# Substitutions in a minibinder against an Escherichia coli tail fiber assembly protein

Target, the E. coli tail fiber assembly protein: VWDIWNGEKWVTDTERQRTAELATARQQRQERVEQAMKSIDLINLKLRAGRSLTPDETAKLNAVLDYIDELNALDISTAPEISWPEAPQSLAG

Starting minibinder, the first reference: SSSAEELEEQARRIRSMIDIFQDTLDTVQNGPDGGSDADQQLIKQLQKFISVLQGMLENLEAEEAEMS

Predicted starting complex, target first:
């Protein structure tokens, strides 16, 4: 289906495809943020329990922060032509 | 698709992440070691996480408002 009634007017197939591409890009960014945040869940639990982090855990926290910062800085309006940053698995993973 | 519903769900998950980091930050700041150099760096990192996530939340909320 390439034309859809949106409640006010029919939307062309091209506009629908662009909207879908942007929605997909937002979901992909969201998934990457969520995966990165899951990777530091244990670190958060240790800190809330009053425990100290190892140097490897501190490095992981920094790498995830940099990654999230990069994801936030991405211009997803260029979807589907997005250069996703590499997830930080080369650090204390 | 239900774009507004998806944006609301994404925003809700970001708010949850912010709450987690705010609670972690409070615990570190109120702990007995809150004045150490290591804890000061950690506090800055947690504050940066919160700031970045708040920016993401604001962007999602702005997009959701545009749809309504």

All structures and outcomes described here were computed, not measured, and real binding may differ.

## 1. p.Val28Phe + p.Gln45Trp + p.Gly55Glu

Binder Val28, in helix 1, grazed target Leu47. In helix 2, Gln45 hydrogen-bonded to target Asn62, and Gly55 brushed target Asn72. The mutant was far inferior by the score and was discarded.

Phe28 packed against target Leu47, Trp45 lay against Thr58 while keeping the Asn62 bond, and Glu55 hydrogen-bonded to Asn72. Binder Thr27 lost target Arg48. The larger side chains mostly added contacts, which left the decline unexplained.

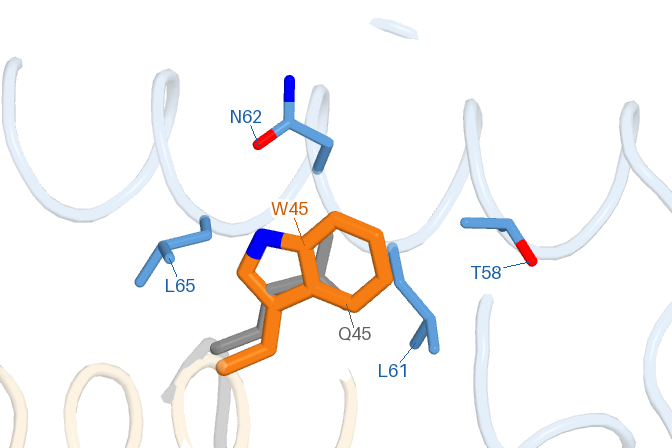
Binder p.Gln45Trp beside target Thr58, Leu61, Asn62 and Leu65, with the old side chain gray, the new one orange and target residues blue. In every panel, a dashed line is a polar contact in that particular model; some don't hold up in repeat predictions, and the text doesn't count them.

## 2. p.Phe21Leu + p.Leu42Ala + p.Leu60Pro

Binder Phe21, in helix 1, rested on target Met37 and Ile40. In helix 2, Leu42 lay against target Leu47, and Leu60 skimmed Arg26 and Gln30. The combination was predicted to be tolerated, without a gain, so the reference stood.

Leu21 retained only target Met37, Ala42 still reached Leu47, and Pro60 made no lasting contact. New hydrogen bonds from binder Ile20's backbone and Thr24 to target Arg48 may have offset the lost packing.

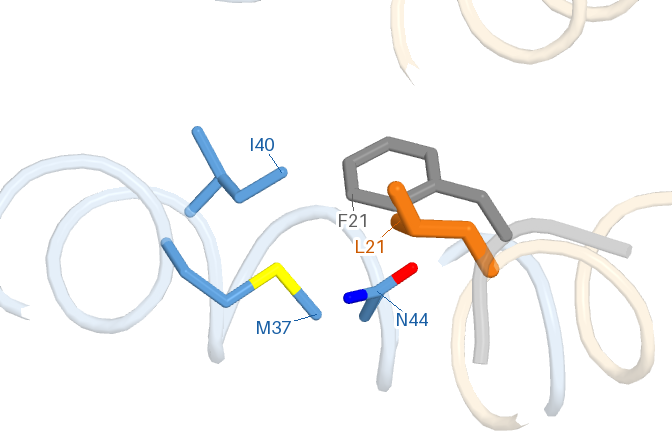
Binder p.Phe21Leu with target Met37, Ile40 and Asn44.

## 3. p.Phe49His + p.Leu60Arg + p.Glu63Ala

All three sites lay in binder helix 2. Phe49 sat among target Met37, Ile40, Leu61, Val64 and Leu65, Leu60 grazed Arg26 and Gln30, and Glu63 formed a salt bridge with Arg26. The modelled interface deteriorated severely, and the mutant was dropped.

No reliable pose emerged. A polar ring in a hydrophobic patch, a positive charge near target Arg26 and the loss of a salt bridge were all plausible, inseparable causes.

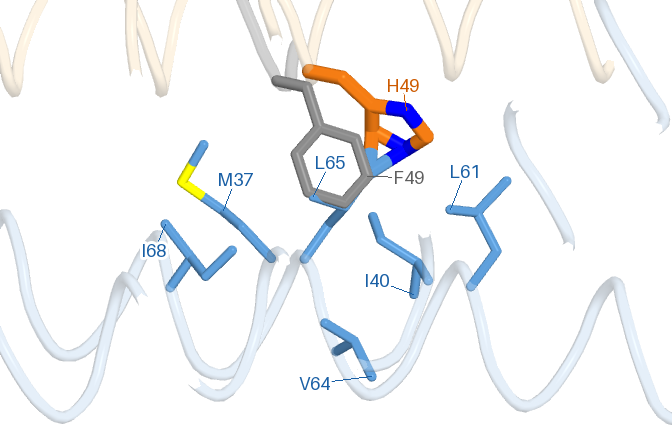
Binder p.Phe49His with target Met37, Ile40, Leu61, Val64, Leu65 and Ile68.

## 4. p.Gln45His + p.Leu53Phe + p.Glu63Asp

Along binder helix 2, Gln45 hydrogen-bonded to target Asn62, Leu53 touched Met37, and Glu63 paired with Arg26. Together the substitutions were computed to be unfavorable and were not retained.

The binder shifted. His45 packed against target Leu47, Leu53, Thr58 and Leu61, Phe53 stayed on Met37, and Asp63 bridged both Arg26 and Arg29. The cost may have arisen in helix 1, where Gln10 exchanged its bonds to target Gln27 and Gln30 for one to Glu34, and Arg13 lost its salt bridge.

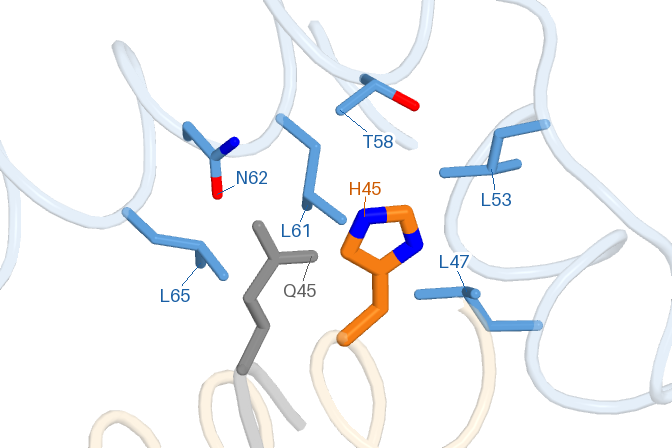
Binder p.Gln45His with target Leu47, Leu53, Thr58, Leu61, Asn62 and Leu65.

## 5. p.Glu63Arg

This substitution reversed the charge of binder Glu63, the salt-bridge partner of target Arg26. It was predicted to diminish binding sharply and was rejected.

The model could not place the binder with confidence. Attraction had probably become repulsion between two arginines. Consistent with this, mutant 4 had kept a defined pose with acidic Asp63, whereas mutant 3, carrying Ala63, had not.

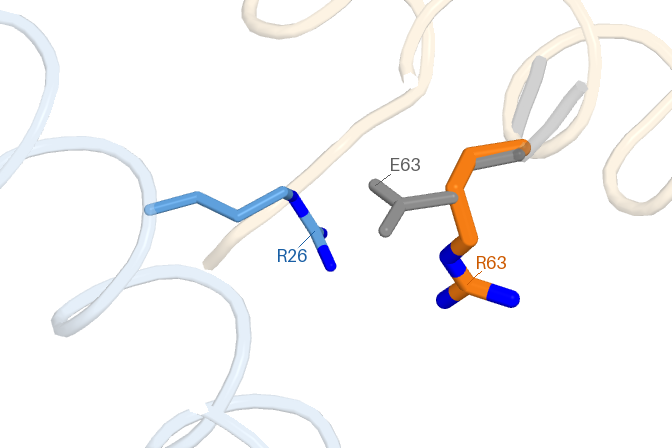
Binder p.Glu63Arg, superimposed on the reference pose, with target Arg26.

## 6. p.Asn59Pro

Binder Asn59, in helix 2, made only glancing contact with target Asn72. The mutant was inferior by the score, leaving the reference unchanged.

Pro59 had no persistent partner, and binder Met56 lost target Ile68 and Leu71. Proline lacks the backbone hydrogen that a helix needs and may have distorted the neighboring turn. Because Pro60 had been tolerated in mutant 2, any such effect seemed specific to the position.

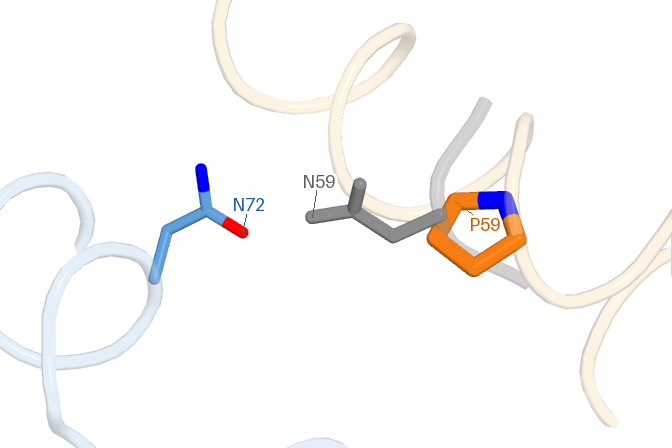
Binder p.Asn59Pro with target Asn72.

## 7. p.Phe49Tyr

A single hydroxyl was added to binder Phe49, whose ring was surrounded by target Met37, Ile40, Leu61, Val64 and Leu65. The substitution was predicted to be highly damaging and was discarded.

No dependable complex was obtained. The hydrophobic patch probably offered the hydroxyl neither room nor a hydrogen-bond partner, an interpretation that also fitted the polar His49 of mutant 3.

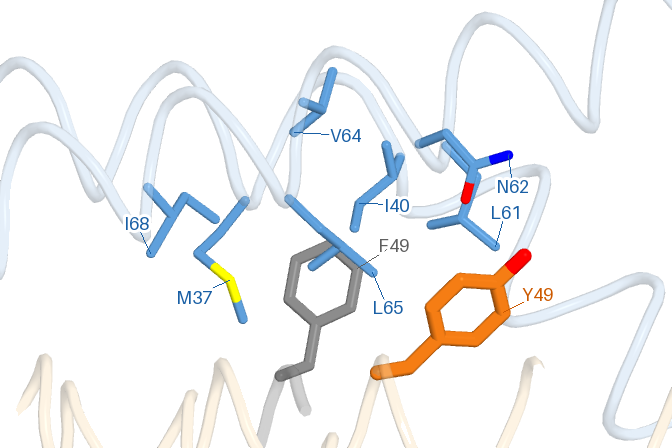
Binder p.Phe49Tyr with target Met37, Ile40, Leu61, Asn62, Val64, Leu65 and Ile68.

## 8. p.Leu60Trp

Binder Leu60 lay at the edge of the interface, lightly touching target Arg26 and Gln30. With tryptophan there, the modelled interface deteriorated markedly, and the reference was kept.

Trp60 merely grazed target Arg26. Binder Gln10 and Thr24 lost hydrogen bonds to target Gln30 and Asn44, and Met56 lost Ile68. The bulky ring may have disturbed the seating of both helices while burying little surface itself.

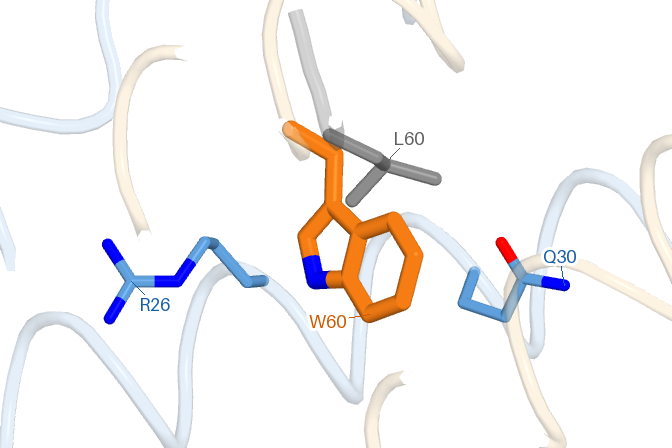
Binder p.Leu60Trp with target Arg26 and Gln30.

## 9. p.Asp23Glu

Binder Asp23, in helix 1, formed a salt bridge with target Arg48. Lengthening it by one methylene was computed to be neutral, and the substitution was not adopted.

Glu23 scarcely reached target Arg48, and binder Ile14 and Met56 lost target Gln30 and Leu71, respectively. The salt bridge apparently contributed little, as is common for ion pairs exposed to water.

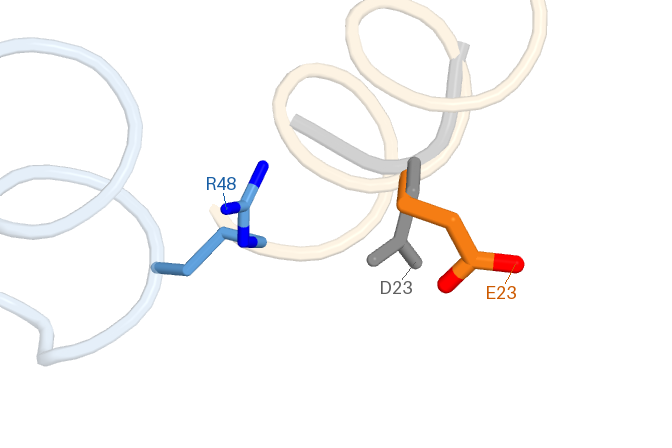
Binder p.Asp23Glu with target Arg48.

## 10. p.Lys48Phe

Binder Lys48, in helix 2, lay against target Leu65. The aromatic replacement was computed to be strongly unfavorable and was set aside.

The pose became too uncertain to interpret. Lysine can offer its flexible hydrocarbon stem to a leucine while its charged tip remains near acids such as target Asp66 and Asp69. A rigid, uncharged ring presumably could not fill both roles.

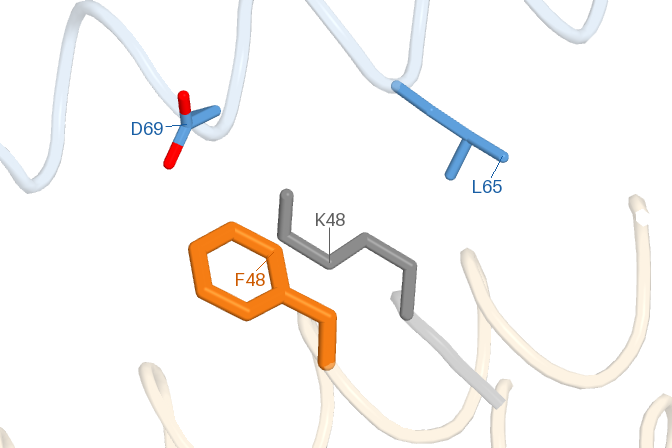
Binder p.Lys48Phe with target Leu65 and Asp69.

## 11. p.Phe21Asn

A small polar amide replaced binder Phe21, which packed against target Met37 and Ile40. The substitution was predicted to boost binding, and this mutant became the reference.

The binder moved, leaving Asn21 in light contact with target Asn44, Leu47 and Arg48. Binder Ile20 now packed against target Arg48, Thr24 hydrogen-bonded to that residue's backbone, and Leu42 reached loop residue Gly50. Binder Gln10 and Arg13 lost their bonds to target Gln27, Gln30 and Glu34.

Removing the ring probably allowed a better overall seating. The tolerance of Leu21 in mutant 2 had also suggested that the ring was dispensable.

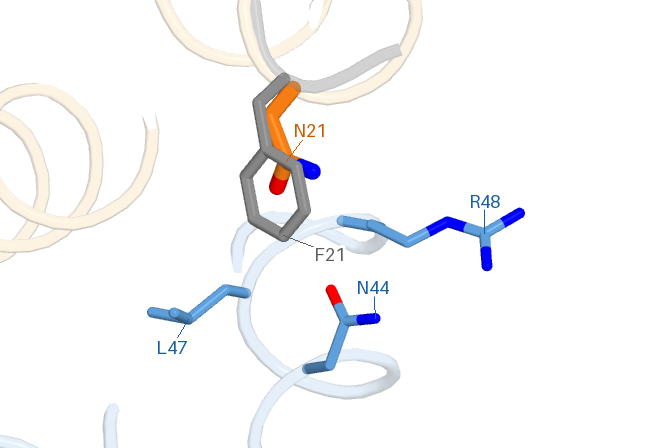
Binder p.Phe21Asn, with the earlier binder superimposed on the mutant's pose, beside target Asn44, Leu47 and Arg48.

## 12. p.Gln10Leu + p.Gln45Asp + p.Leu60Met

In the new reference, binder Gln10 brushed target Gln30 and Glu34, and Leu60 grazed Gln30. Binder Gln45 packed against target Leu53 and Leu61 and hydrogen-bonded to Thr58. By the score, the mutant was greatly inferior, and it was dropped.

Leu10 rested on target Gln30, Asp45 preserved glutamine's contacts, and Met60 had no stable partner. Binder Val52 lost its backbone bond to target Asn72, and Asn59 lost Arg29. A charge between two target leucines may have been costly, although its effect was not isolated.

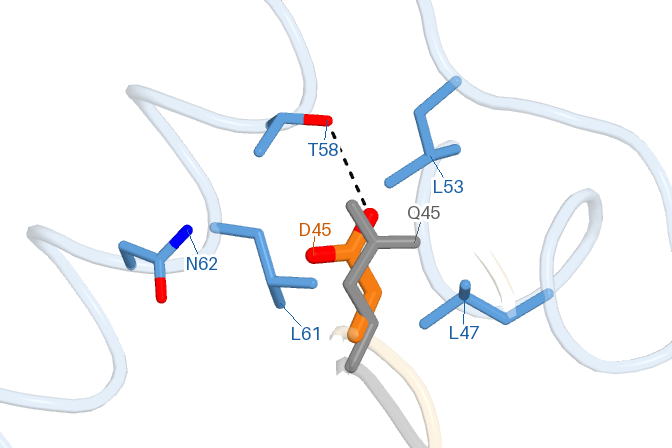
Binder p.Gln45Asp with target Leu47, Leu53, Thr58, Leu61 and Asn62.

## 13. p.Leu46Val + p.Val52Ala + p.Glu66Asp

Three side chains of binder helix 2 were shortened. Leu46 had touched target Leu47, Val52 had packed against Leu65 and Ile68 with a backbone bond to Asn72, and Glu66 had formed a salt bridge with Arg26. The set was predicted to be severely damaging and was rejected.

No credible pose remained. Two hydrophobic contacts and an ion pair may have weakened together, but no single substitution could be blamed.

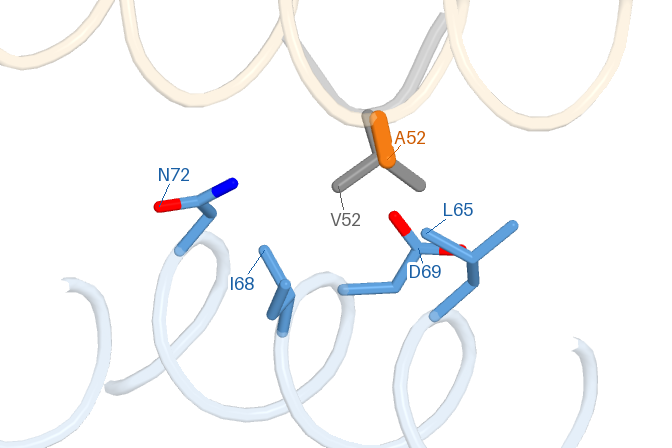
Binder p.Val52Ala with target Leu65, Ile68, Asp69 and Asn72.

## 14. p.Leu42Ile

Binder Leu42 lay against Gly50 in the target loop. Its isomer left the modelled interface about as good as before, and the reference stood.

Ile42 touched target Leu47, Gly50 and Arg51, and binder Gln45 also reached Leu47. However, binder Thr24 and Val52 lost their hydrogen bonds to target Arg48 and Asn72. Gains and losses seemed to cancel at a site that had also accepted alanine in mutant 2.

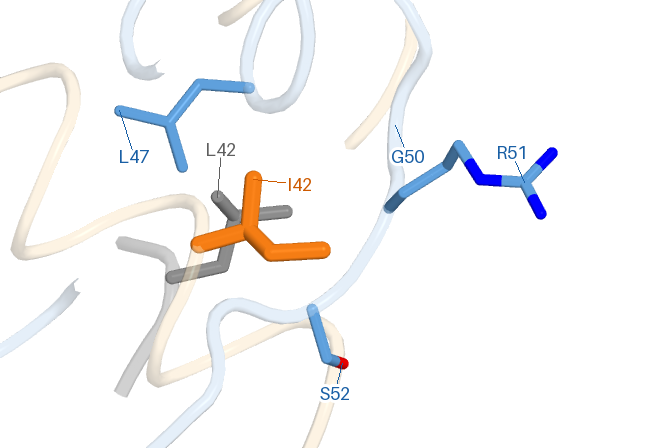
Binder p.Leu42Ile with target Leu47, Gly50, Arg51 and Ser52.

## 15. p.Ile20Ala

Binder Ile20, in helix 1, packed against target Arg48. Trimming it to alanine was predicted to be tolerated but brought no advantage, so the reference was unchanged.

Ala20 maintained the contact. A methyl group apparently sufficed against the hydrocarbon part of the target arginine.

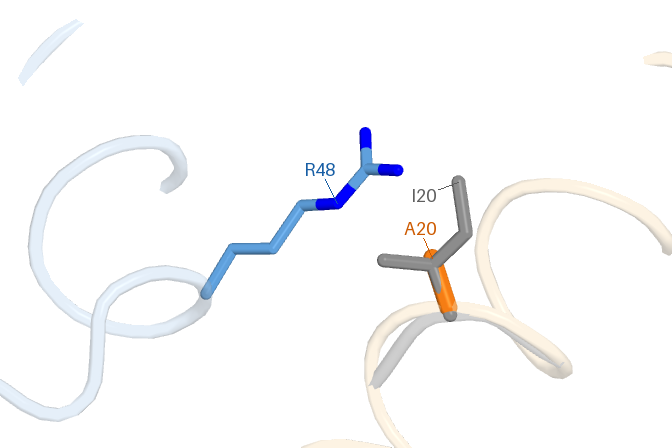
Binder p.Ile20Ala with target Arg48.

## 16. p.Met56Gln

Binder Met56, in helix 2, spanned target Val33, Met37 and Ile68. Glutamine was predicted to diminish binding and was not kept.

Gln56 retained only target Val33, and binder Val52 lost its backbone bond to Asn72. New packing of binder Leu42 and Gln45 against target Leu47 did not compensate. Although similar to methionine in length, the polar side chain probably suited this hydrophobic surface poorly.

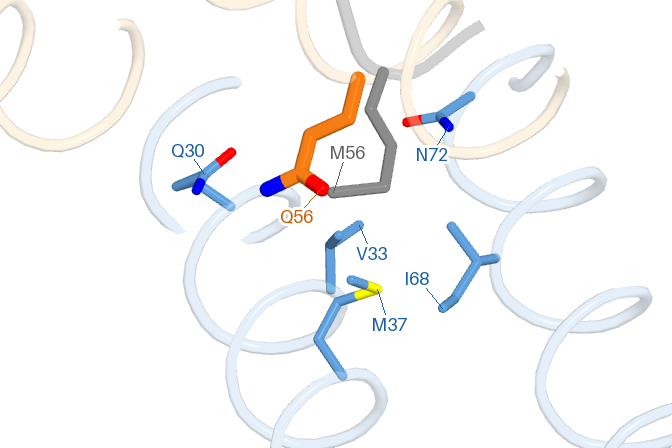
Binder p.Met56Gln with target Gln30, Val33, Met37, Ile68 and Asn72.

## 17. p.Ile20Ala + p.Leu42Ile + p.Phe49Leu

Binder Ile20 touched target Arg48, Leu42 touched Gly50, and Phe49 now lay against Met37, Asn44, Leu47 and Leu65. The combination was predicted to be advantageous and became the reference.

Ala20 kept target Arg48, Ile42 covered Gly50 and Arg51, and Leu49 packed against Asn44 and Leu65. Binder Gln45 gained target Leu47, while Met17 lost Met37.

Because the first two substitutions had each been neutral, Leu49 was a likely contributor, although it was never tested alone. Unlike histidine and tyrosine, leucine kept the site nonpolar, and its smaller size may have suited the shifted pose.

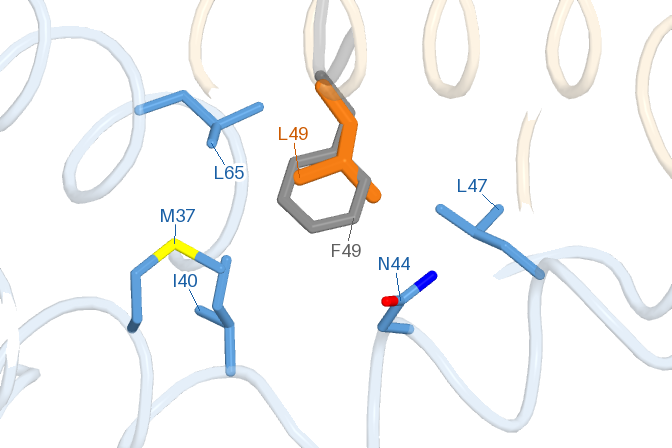
Binder p.Phe49Leu with target Met37, Ile40, Asn44, Leu47 and Leu65.

## The final design and what the target favored

The best design carried p.Ile20Ala + p.Phe21Asn + p.Leu42Ile + p.Phe49Leu. It was superior to the start by the score, and its interface was predicted with confidence.

Final minibinder: SSSAEELEEQARRIRSMIDANQDTLDTVQNGPDGGSDADQQIIKQLQKLISVLQGMLENLEAEEAEMS

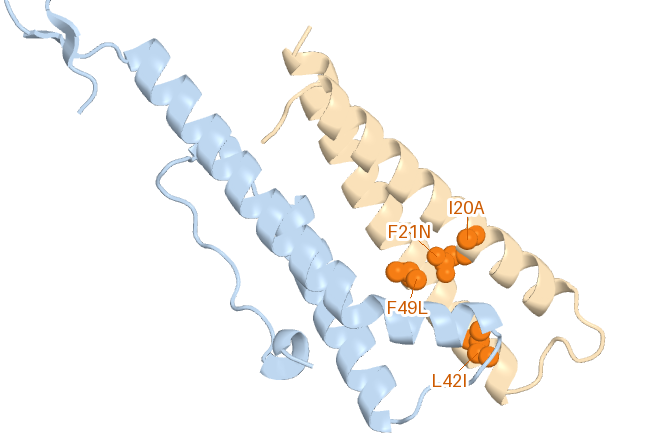
The whole final complex, with the target pale blue, the binder pale orange and side chains that differ from the start as orange spheres.

Binder helix 2 carried most of the interface. The predictions favored nonpolar side chains at binder positions 46, 49, 52, 53 and 56, which together covered target Val33, Met37, Leu47, Leu65 and Ile68. Around them, the preferred binder had an uncharged Gln45 against target Leu47, Leu53 and Leu61, a flexible Lys48 lying on Leu65 and pairing with Asp66, Asn59 hydrogen-bonded to Asn72, and acids at 63 and 66 facing Arg26.

In binder helix 1, the model favored a small amide at 21, which ultimately hydrogen-bonded to target Asn44, while Ala20 and Thr24 rested on Arg48. Binder positions 20, 23 and 42 accepted the alternatives tried.

The predictions argued against polar groups at binder positions 49 and 56, large aromatic rings at 48 and 60, proline at 59 and a positive charge at 63. Overall, they favored modestly sized side chains matched to the local target chemistry over added bulk.